A phenylalanine in a short helix near the end of the chain marks our site on the target, a PilZ domain-containing protein from Syntrophobacteraceae. Plausible as they may be, all structures and binding effects here are computed, not measured.

Target: MSKIKKIPVGADGEALVHCDACGRTKKISGVHETYAGKSVRVKCSCGAVFQVLFERRRYYRKDVNLPGTYARVEVPGWEREMFVEDLSLGGLSFRTVEPHSLRDGDIVKVRFRLNDTHGTWIHKSVVVRSVRDRTVGAEFVNDGPPDRALGFYLLA

Starting minibinder, 93 residues: GIQELKNELSDAYDELFRFFYRIVRRLNRRIRRLERRGGRRRRIRRRIRRLRRIIQEVKETFLEFHEPYEEAFEILDELLDIENGRLSRRRRQ

Backbone model:
Amino acid sequence: MSKIKKIPVGADGEALVHCDACGRTKKISGVHETYAGKSVRVKCSCGAVFQVLFERRRYYRKDVNLPGTYARVEVPGWEREMFVEDLSLGGLSFRTVEPHSLRDGDIVKVRFRLNDTHGTWIHKSVVVRSVRDRTVGAEFVNDGPPDRALGFYLLA
Amino acid sequence: GIQELKNELSDAYDELFRFFYRIVRRLNRRIRRLERRGGRRRRIRRRIRRLRRIIQEVKETFLEFHEPYEEAFEILDELLDIENGRLSRRRRQ
């Protein structure tokens, strides 16, 4: 009976696997397409073998309809309109007003205003993860602490 | 490493959020039950207002936990900057 080691997968599709026998850490890329939801056998260079289950984080989603803009990182002054349709601590889904050329893996900056008491602006960089016509699913680039206002907003 | 500690801190924040989310969800469910029974009755409306006030207090309490987490992230970012400063100096030369 082997113990399965649960390893979280980052937004970039990378995971860090720690070997309990030798203490080494190995970075594995491209995990979310190939191994998501599957138990796999990992062999360390020290000879240890153990079972690993890669897990995606699950976030509660809030259905919203918030106006905002998005822009490609390389053209920050050229913003286009969109509406945020769902929102979580890990990401969002938005619908563009006009046709777009966004593809999986693209990085865009988004700006949108919460309909909270203060009209709080959220400014985030996101990685595009799905495209379905004008509906774009994206994950936040994890580059700092969670937004205070976003956490409070999502509790409602 | 330092990055691993940041990941662990992020997981702890997510768990705390989920805990508060469950509390708010239970209170909202109770409000909906009361509304079905007779949301126009004065006594029931008073109890609903009390539950909504409690929900607001719960959300504000969650917000009080945010500052310690933010401070911890800042400390870890400072440590990463120290590490990256060494690497950046090497690359720039």

That phenylalanine is the target's Phe152. Its helix also carries Arg148 and Leu155, and is flanked by loops around Pro145 and Tyr60. Each step mutates the incumbent, our best design so far. Mutated residues are always the binder's, and the residues they touch are the target's.

## Step 1: Y13F+L63Y+E70L

Tyr13, on binder helix 1, rests on Pro146. On helix 2, Leu63 meets Arg148 and Phe152, and Glu70 meets Pro145. Is this variant a gain or a loss for binding?

Prediction: Seemingly a loss.

No reliable pose emerges. Tyrosine may crowd position 63, but we cannot separate the three mutations.

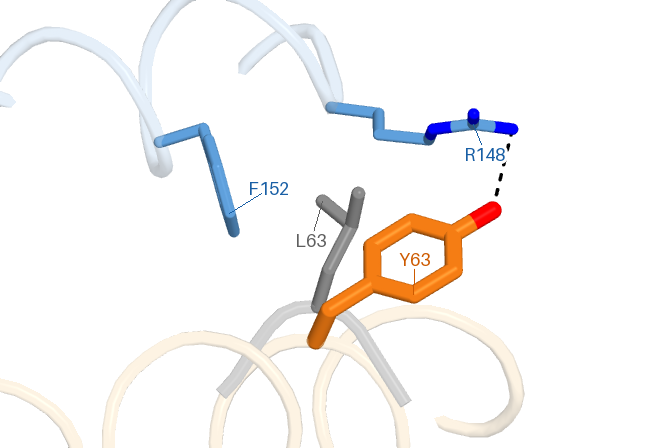
L63Y beside Arg148 and Phe152, with the old side chain gray, the new one orange and target residues blue. Each close-up shows one of several predicted models, with close polar atoms joined by dashes; the discussion ignores those that don't recur across predictions.

## Step 2: D77Q

Asp77, on helix 2, makes no lasting target contact. Does D77Q improve affinity?

Prediction: Yes, affinity improves, and we keep it.

Gln77 makes no lasting contact either, so contacts leave this unexplained. Glutamine's greater tendency to form helix may help.

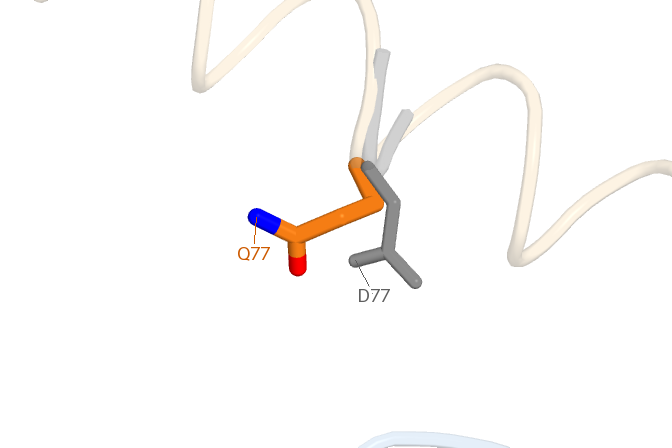
D77Q, with the old binder overlaid on the new pose and no target residue close enough to draw.

## Step 3: R18D+V24F+F73Y

On helix 1, Arg18 hydrogen-bonds to the Arg58 backbone and leans on Tyr60, while Val24 grazes Leu155. Phe73, on helix 2, covers Gly144 and Pro145. Would ordering this variant give us a better binder?

Prediction: No, a far worse binder.

The pose becomes uncertain. The reversed charge, the added bulk or the new hydroxyl could each be responsible.

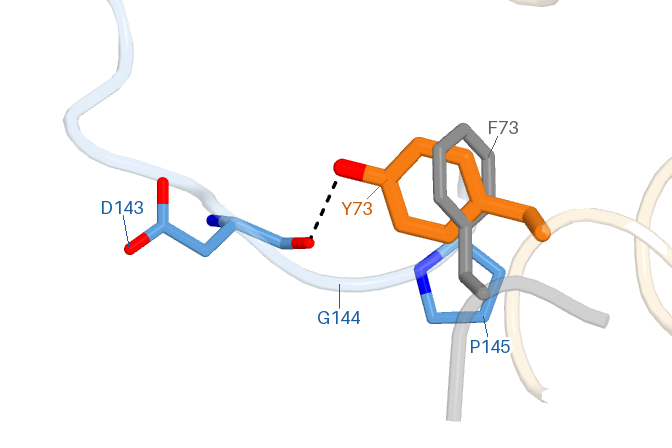
F73Y beside the target's Asp143, Gly144 and Pro145.

## Step 4: H66L

His66, on helix 2, lies against Arg148 and hydrogen-bonds to the backbones of Pro146 and Arg148. Where does H66L land relative to the incumbent?

Prediction: On par, so the incumbent stays.

Leucine retains the Arg148 packing without the hydrogen bonds. Those bonds may add little, or nonpolar contact may compensate.

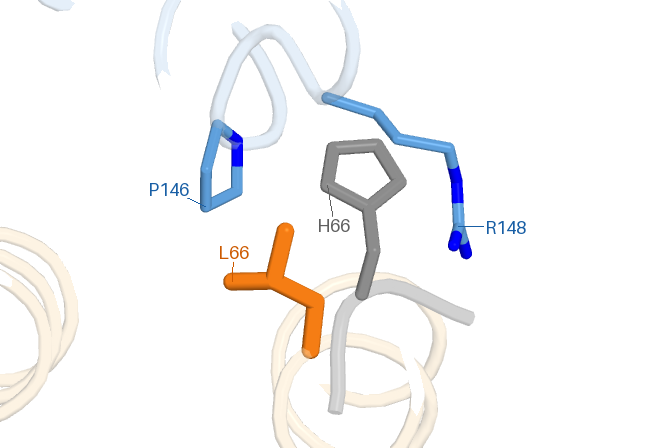
H66L near the target's Pro146 and Arg148, with the old binder overlaid on the new pose.

## Step 5: K59R

Lys59, on helix 2, lies across Phe152 and Leu155. Would you call K59R a gain or a loss?

Prediction: Seemingly a gain, and it carries forward.

Arginine keeps both partners, reaches Ala156 and hydrogen-bonds to the Phe152 backbone. Its guanidinium group probably suits the end of the target helix, where carbonyls lack partners. Binder Phe17 also gains Gly151, and binder Phe20 gains Leu155.

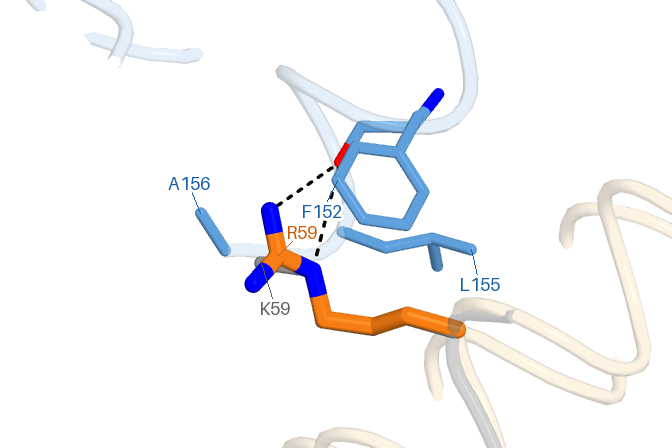
K59R near the target's Phe152, Leu155 and Ala156, with the old binder overlaid on the new pose.

## Step 6: Y21L+R25Q

On helix 1, Tyr21 contacts Tyr60 and Leu155, while Arg25 just brushes Tyr60. Does this pair raise affinity?

Prediction: Yes, affinity rises, and both mutations stay.

Each keeps its partners, and binder Phe17 gains Tyr60, although binder Asp11 loses its salt bridge to Arg57. Leucine may fit more snugly, or shedding a positive charge may help near this arginine-rich loop.

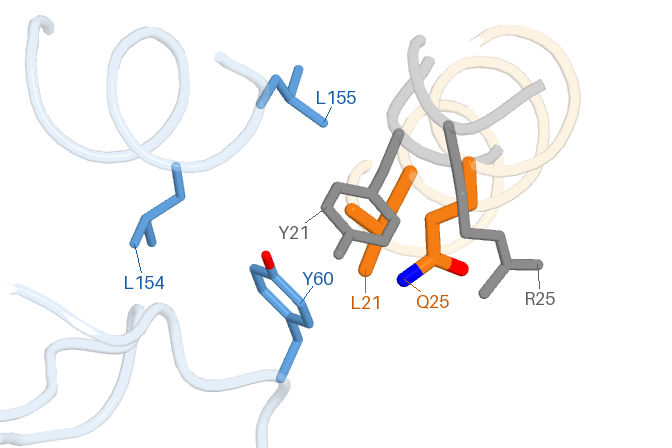
Y21L+R25Q beside the target's Tyr60, Leu154 and Leu155.

## Step 7: Y13F+R59K+Q77D

Tyr13 sits on Pro146, Arg59 holds the end of the target helix, and Gln77 skims Asp143. Would this order bring us a better binder?

Prediction: No, a much worse one.

Phe13 still meets Pro146, but Lys59 gives up the backbone hydrogen bond and Ala156. Asp77 also puts a negative charge near Asp143. Undoing two earlier gains probably explains much of the drop.

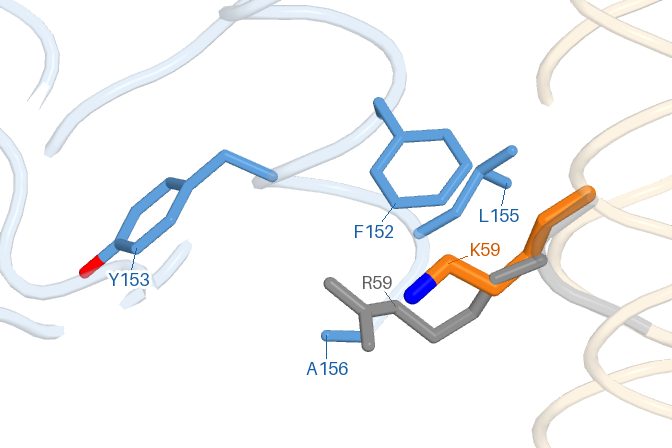
R59K beside the target's Phe152, Tyr153, Leu155 and Ala156.

## Step 8: R59K+Y69F+F73Y

Along helix 2, Arg59 bonds to Phe152, Tyr69 touches Pro145 and Pro146, and Phe73 covers Gly144 and Pro145. Where does this variant fall against the incumbent?

Prediction: Below it.

Tyr73 preserves its packing, but Phe69 loses steady contact and Lys59 again lacks the hydrogen bond. Lysine alone could account for the decline, so the aromatic swaps remain unresolved.

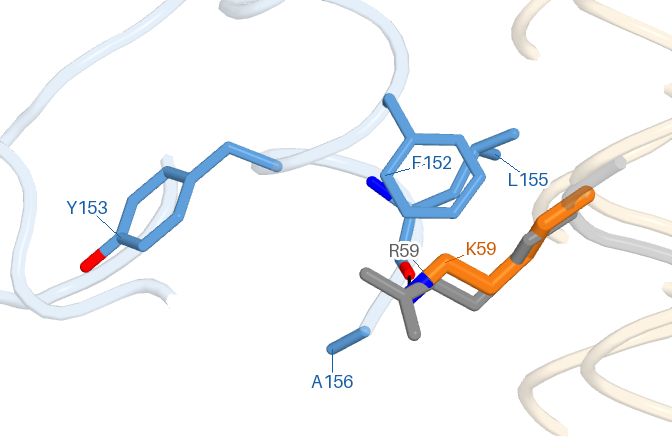
R59K near the target's Phe152, Leu155 and Ala156.

## Step 9: Y13F+L21Q

Tyr13 rests on Pro146, and Leu21 lies against Tyr60 and Leu155. In your view, is this pair a gain or a loss?

Prediction: Seemingly a loss.

Both keep their partners, and Gln21 even adds a hydrogen bond to the Tyr60 backbone, while binder Phe17 loses Tyr60. A polar amide may suit this nonpolar patch poorly, or the hydroxyl at 13 may matter.

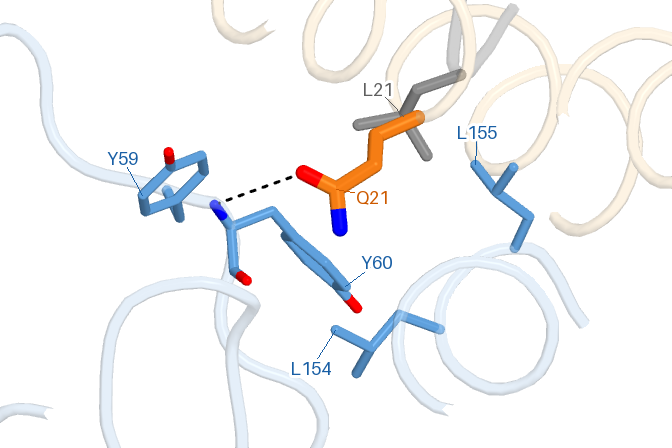
L21Q among the target's Tyr59, Tyr60, Leu154 and Leu155.

## Step 10: K6Y+D14L+R18N

On helix 1, Lys6 grazes Asp143 and Asp14 touches Tyr59. Arg18 bonds to the Arg58 backbone but presses against the like-charged Arg57. Do these mutations improve affinity?

Prediction: Yes, affinity improves, giving a new incumbent.

The pose shifts. Tyr6 hydrogen-bonds to the Gly144 backbone, Leu14 settles on Arg58 and Tyr59, and Asn18 hardly reaches Arg58. Binder Asp11 gains a salt bridge to Arg58. Better packing and relieved repulsion are both plausible causes.

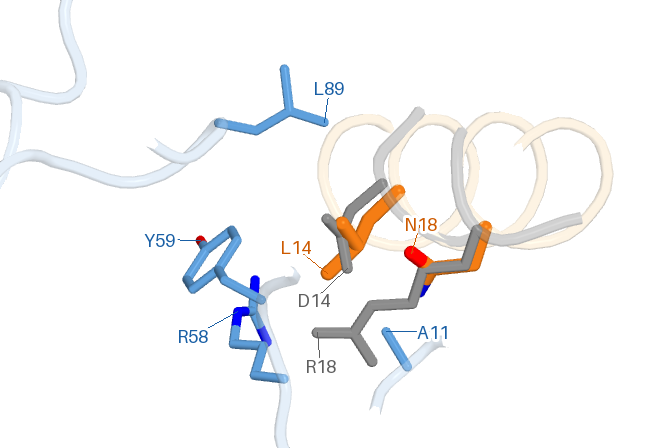
D14L+R18N near the target's Arg58, Tyr59 and Leu89, with the old binder overlaid on the new pose.

## Step 11: S10E+I54E+H66Y

Neither Ser10 on helix 1 nor Ile54 on helix 2 steadily touches the target, while His66 lies on Arg148. Would ordering this trio get us a better binder?

Prediction: Yes, a better binder, and all three carry forward.

Glu10 hydrogen-bonds to Asn142, and Tyr66 bonds to the Pro146 backbone while retaining Arg148. Glu54 stays out of contact. Binder Glu74 and Gln77 now pack against the same target loop. Longer side chains may secure that loop, though no mutation earns individual credit.

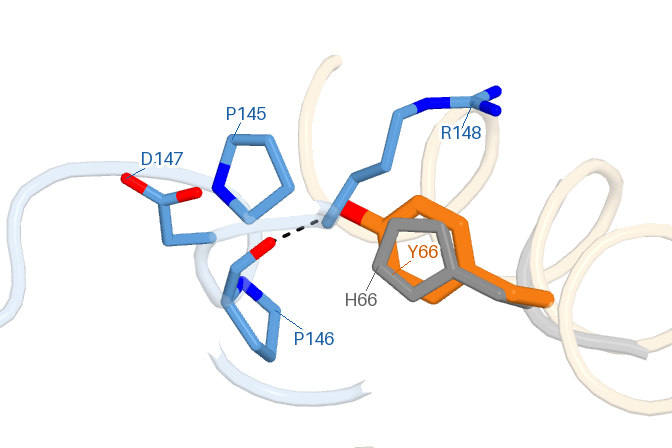
H66Y beside the target's Pro145, Pro146, Asp147 and Arg148.

## Step 12: R59M

Arg59 contacts Phe152, Leu155 and Ala156, and bonds to the Phe152 backbone. Where does R59M land beside the incumbent?

Prediction: Below it.

Methionine touches the same residues but cannot donate the hydrogen bond, and binder Phe62 loses Gly151. Since lysine also falls short, neither packing nor charge alone seems to replace the guanidinium.

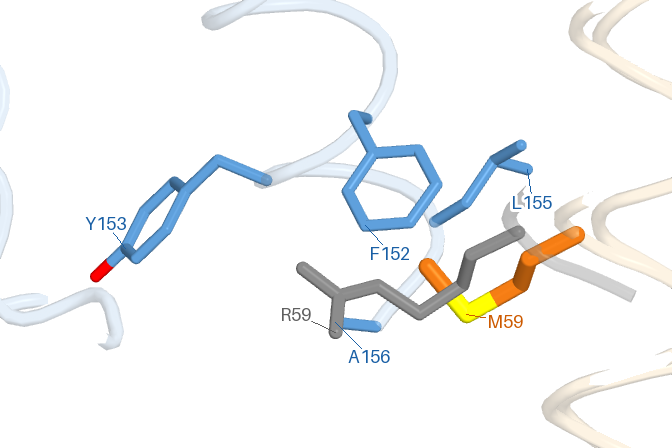
R59M beside the target's Phe152, Leu155 and Ala156.

## Step 13: F62I

Phe62, on helix 2, lies over Gly151 and Leu155. Is F62I a gain or a loss?

Prediction: Seemingly a large loss.

Isoleucine reaches only Leu155, and binder Phe20, Glu10 and Gln77 lose contacts too. Glycine leaves a hollow on the target helix, which a flat ring probably fills better than a short, branched side chain.

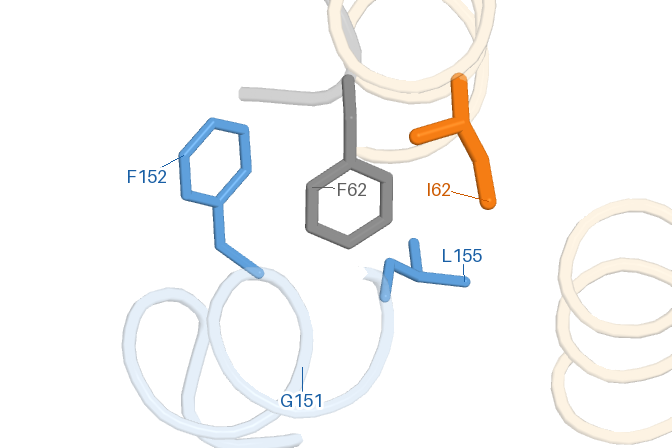
F62I against the target's Gly151, Phe152 and Leu155.

## Step 14: N7H

Asn7, on helix 1, has no steady target partner. Does N7H improve affinity?

Prediction: No, affinity is about steady, and Asn7 remains.

Histidine finds no partner either, which suggests this position lies outside the interface.

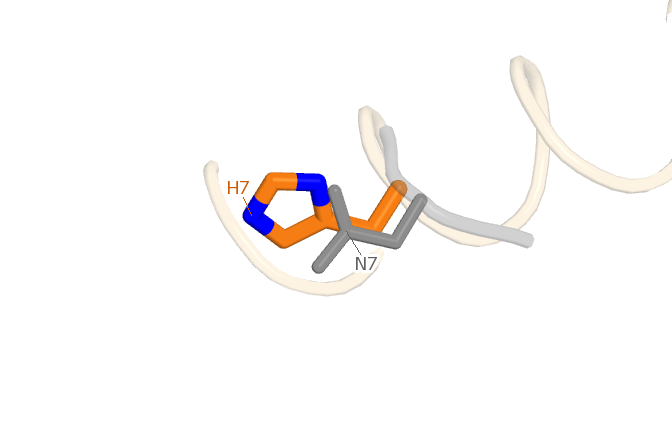
N7H, with no target residue close enough to draw.

## Step 15: F17L+R59K

Phe17, on helix 1, nestles among Leu89, Gly151, Leu154 and Leu155, and Arg59 bonds to Phe152. Would ordering this pair give us a better binder?

Prediction: No, a far worse binder.

No dependable pose remains. Earlier designs dock with Lys59, so leucine may underfill the hydrophobic pocket, although F17L is not tested alone.

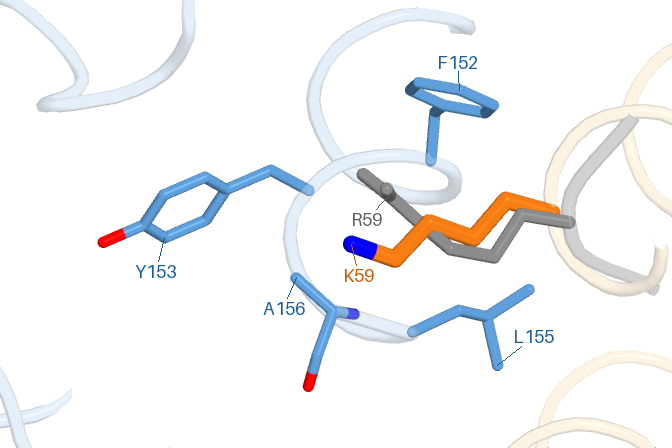
R59K near the target's Phe152, Leu155 and Ala156, with the variant overlaid on the earlier design's pose.

## Step 16: F20M

Phe20, on helix 1, leans on Leu155. Where does F20M land relative to the incumbent?

Prediction: Below it.

Methionine scarcely touches Leu155. Binder Glu10 loses its bond to Asn142, and binder Glu70 its salt bridge to Arg148. The rigid ring may help seat the whole interface.

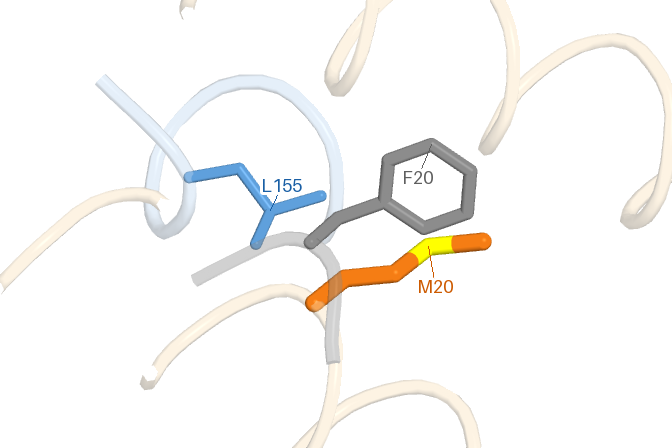
F20M beside the target's Leu155.

## What the target wants

The best design comes from step 11 and carries K6Y+S10E+D14L+R18N+Y21L+R25Q+I54E+K59R+H66Y+D77Q. It is predicted to bind far better than the start, with a confidently modelled interface.

Final design: GIQELYNELEDAYLELFNFFLRIVQRLNRRIRRLERRGGRRRRIRRRIRRLRREIQEVRETFLEFYEPYEEAFEILQELLDIENGRLSRRRRQ

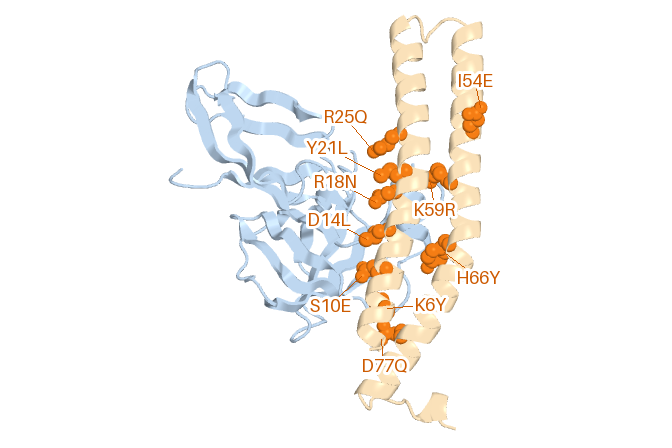
The final complex, with the target pale blue, the binder pale orange and side chains that differ from the start as orange spheres.

The predictions favor a hydrophobic core around the target's Gly151 and Leu155, made from binder Phe62, Phe20 and probably Phe17, with Leu21 alongside. At binder position 59 they favor arginine, which both packs and bonds to the target backbone. Single mutations support positions 20, 59 and 62, as well as glutamine over aspartate at 77.

At the edges, the evidence comes mostly from combinations. Binder Tyr13, Tyr66 and Phe73 cover the target's prolines, while Tyr6, Glu10 and Gln77 hydrogen-bond to the adjoining loop. Beside the target's Arg57 and Arg58, the favored design has an acidic Asp11, a nonpolar Leu14 and a neutral Asn18.

The predictions discourage replacing the core rings with aliphatic side chains, or putting lysine or methionine at 59. Y13F and F73Y appear only in losing combinations, so they call for caution without being individually ruled out.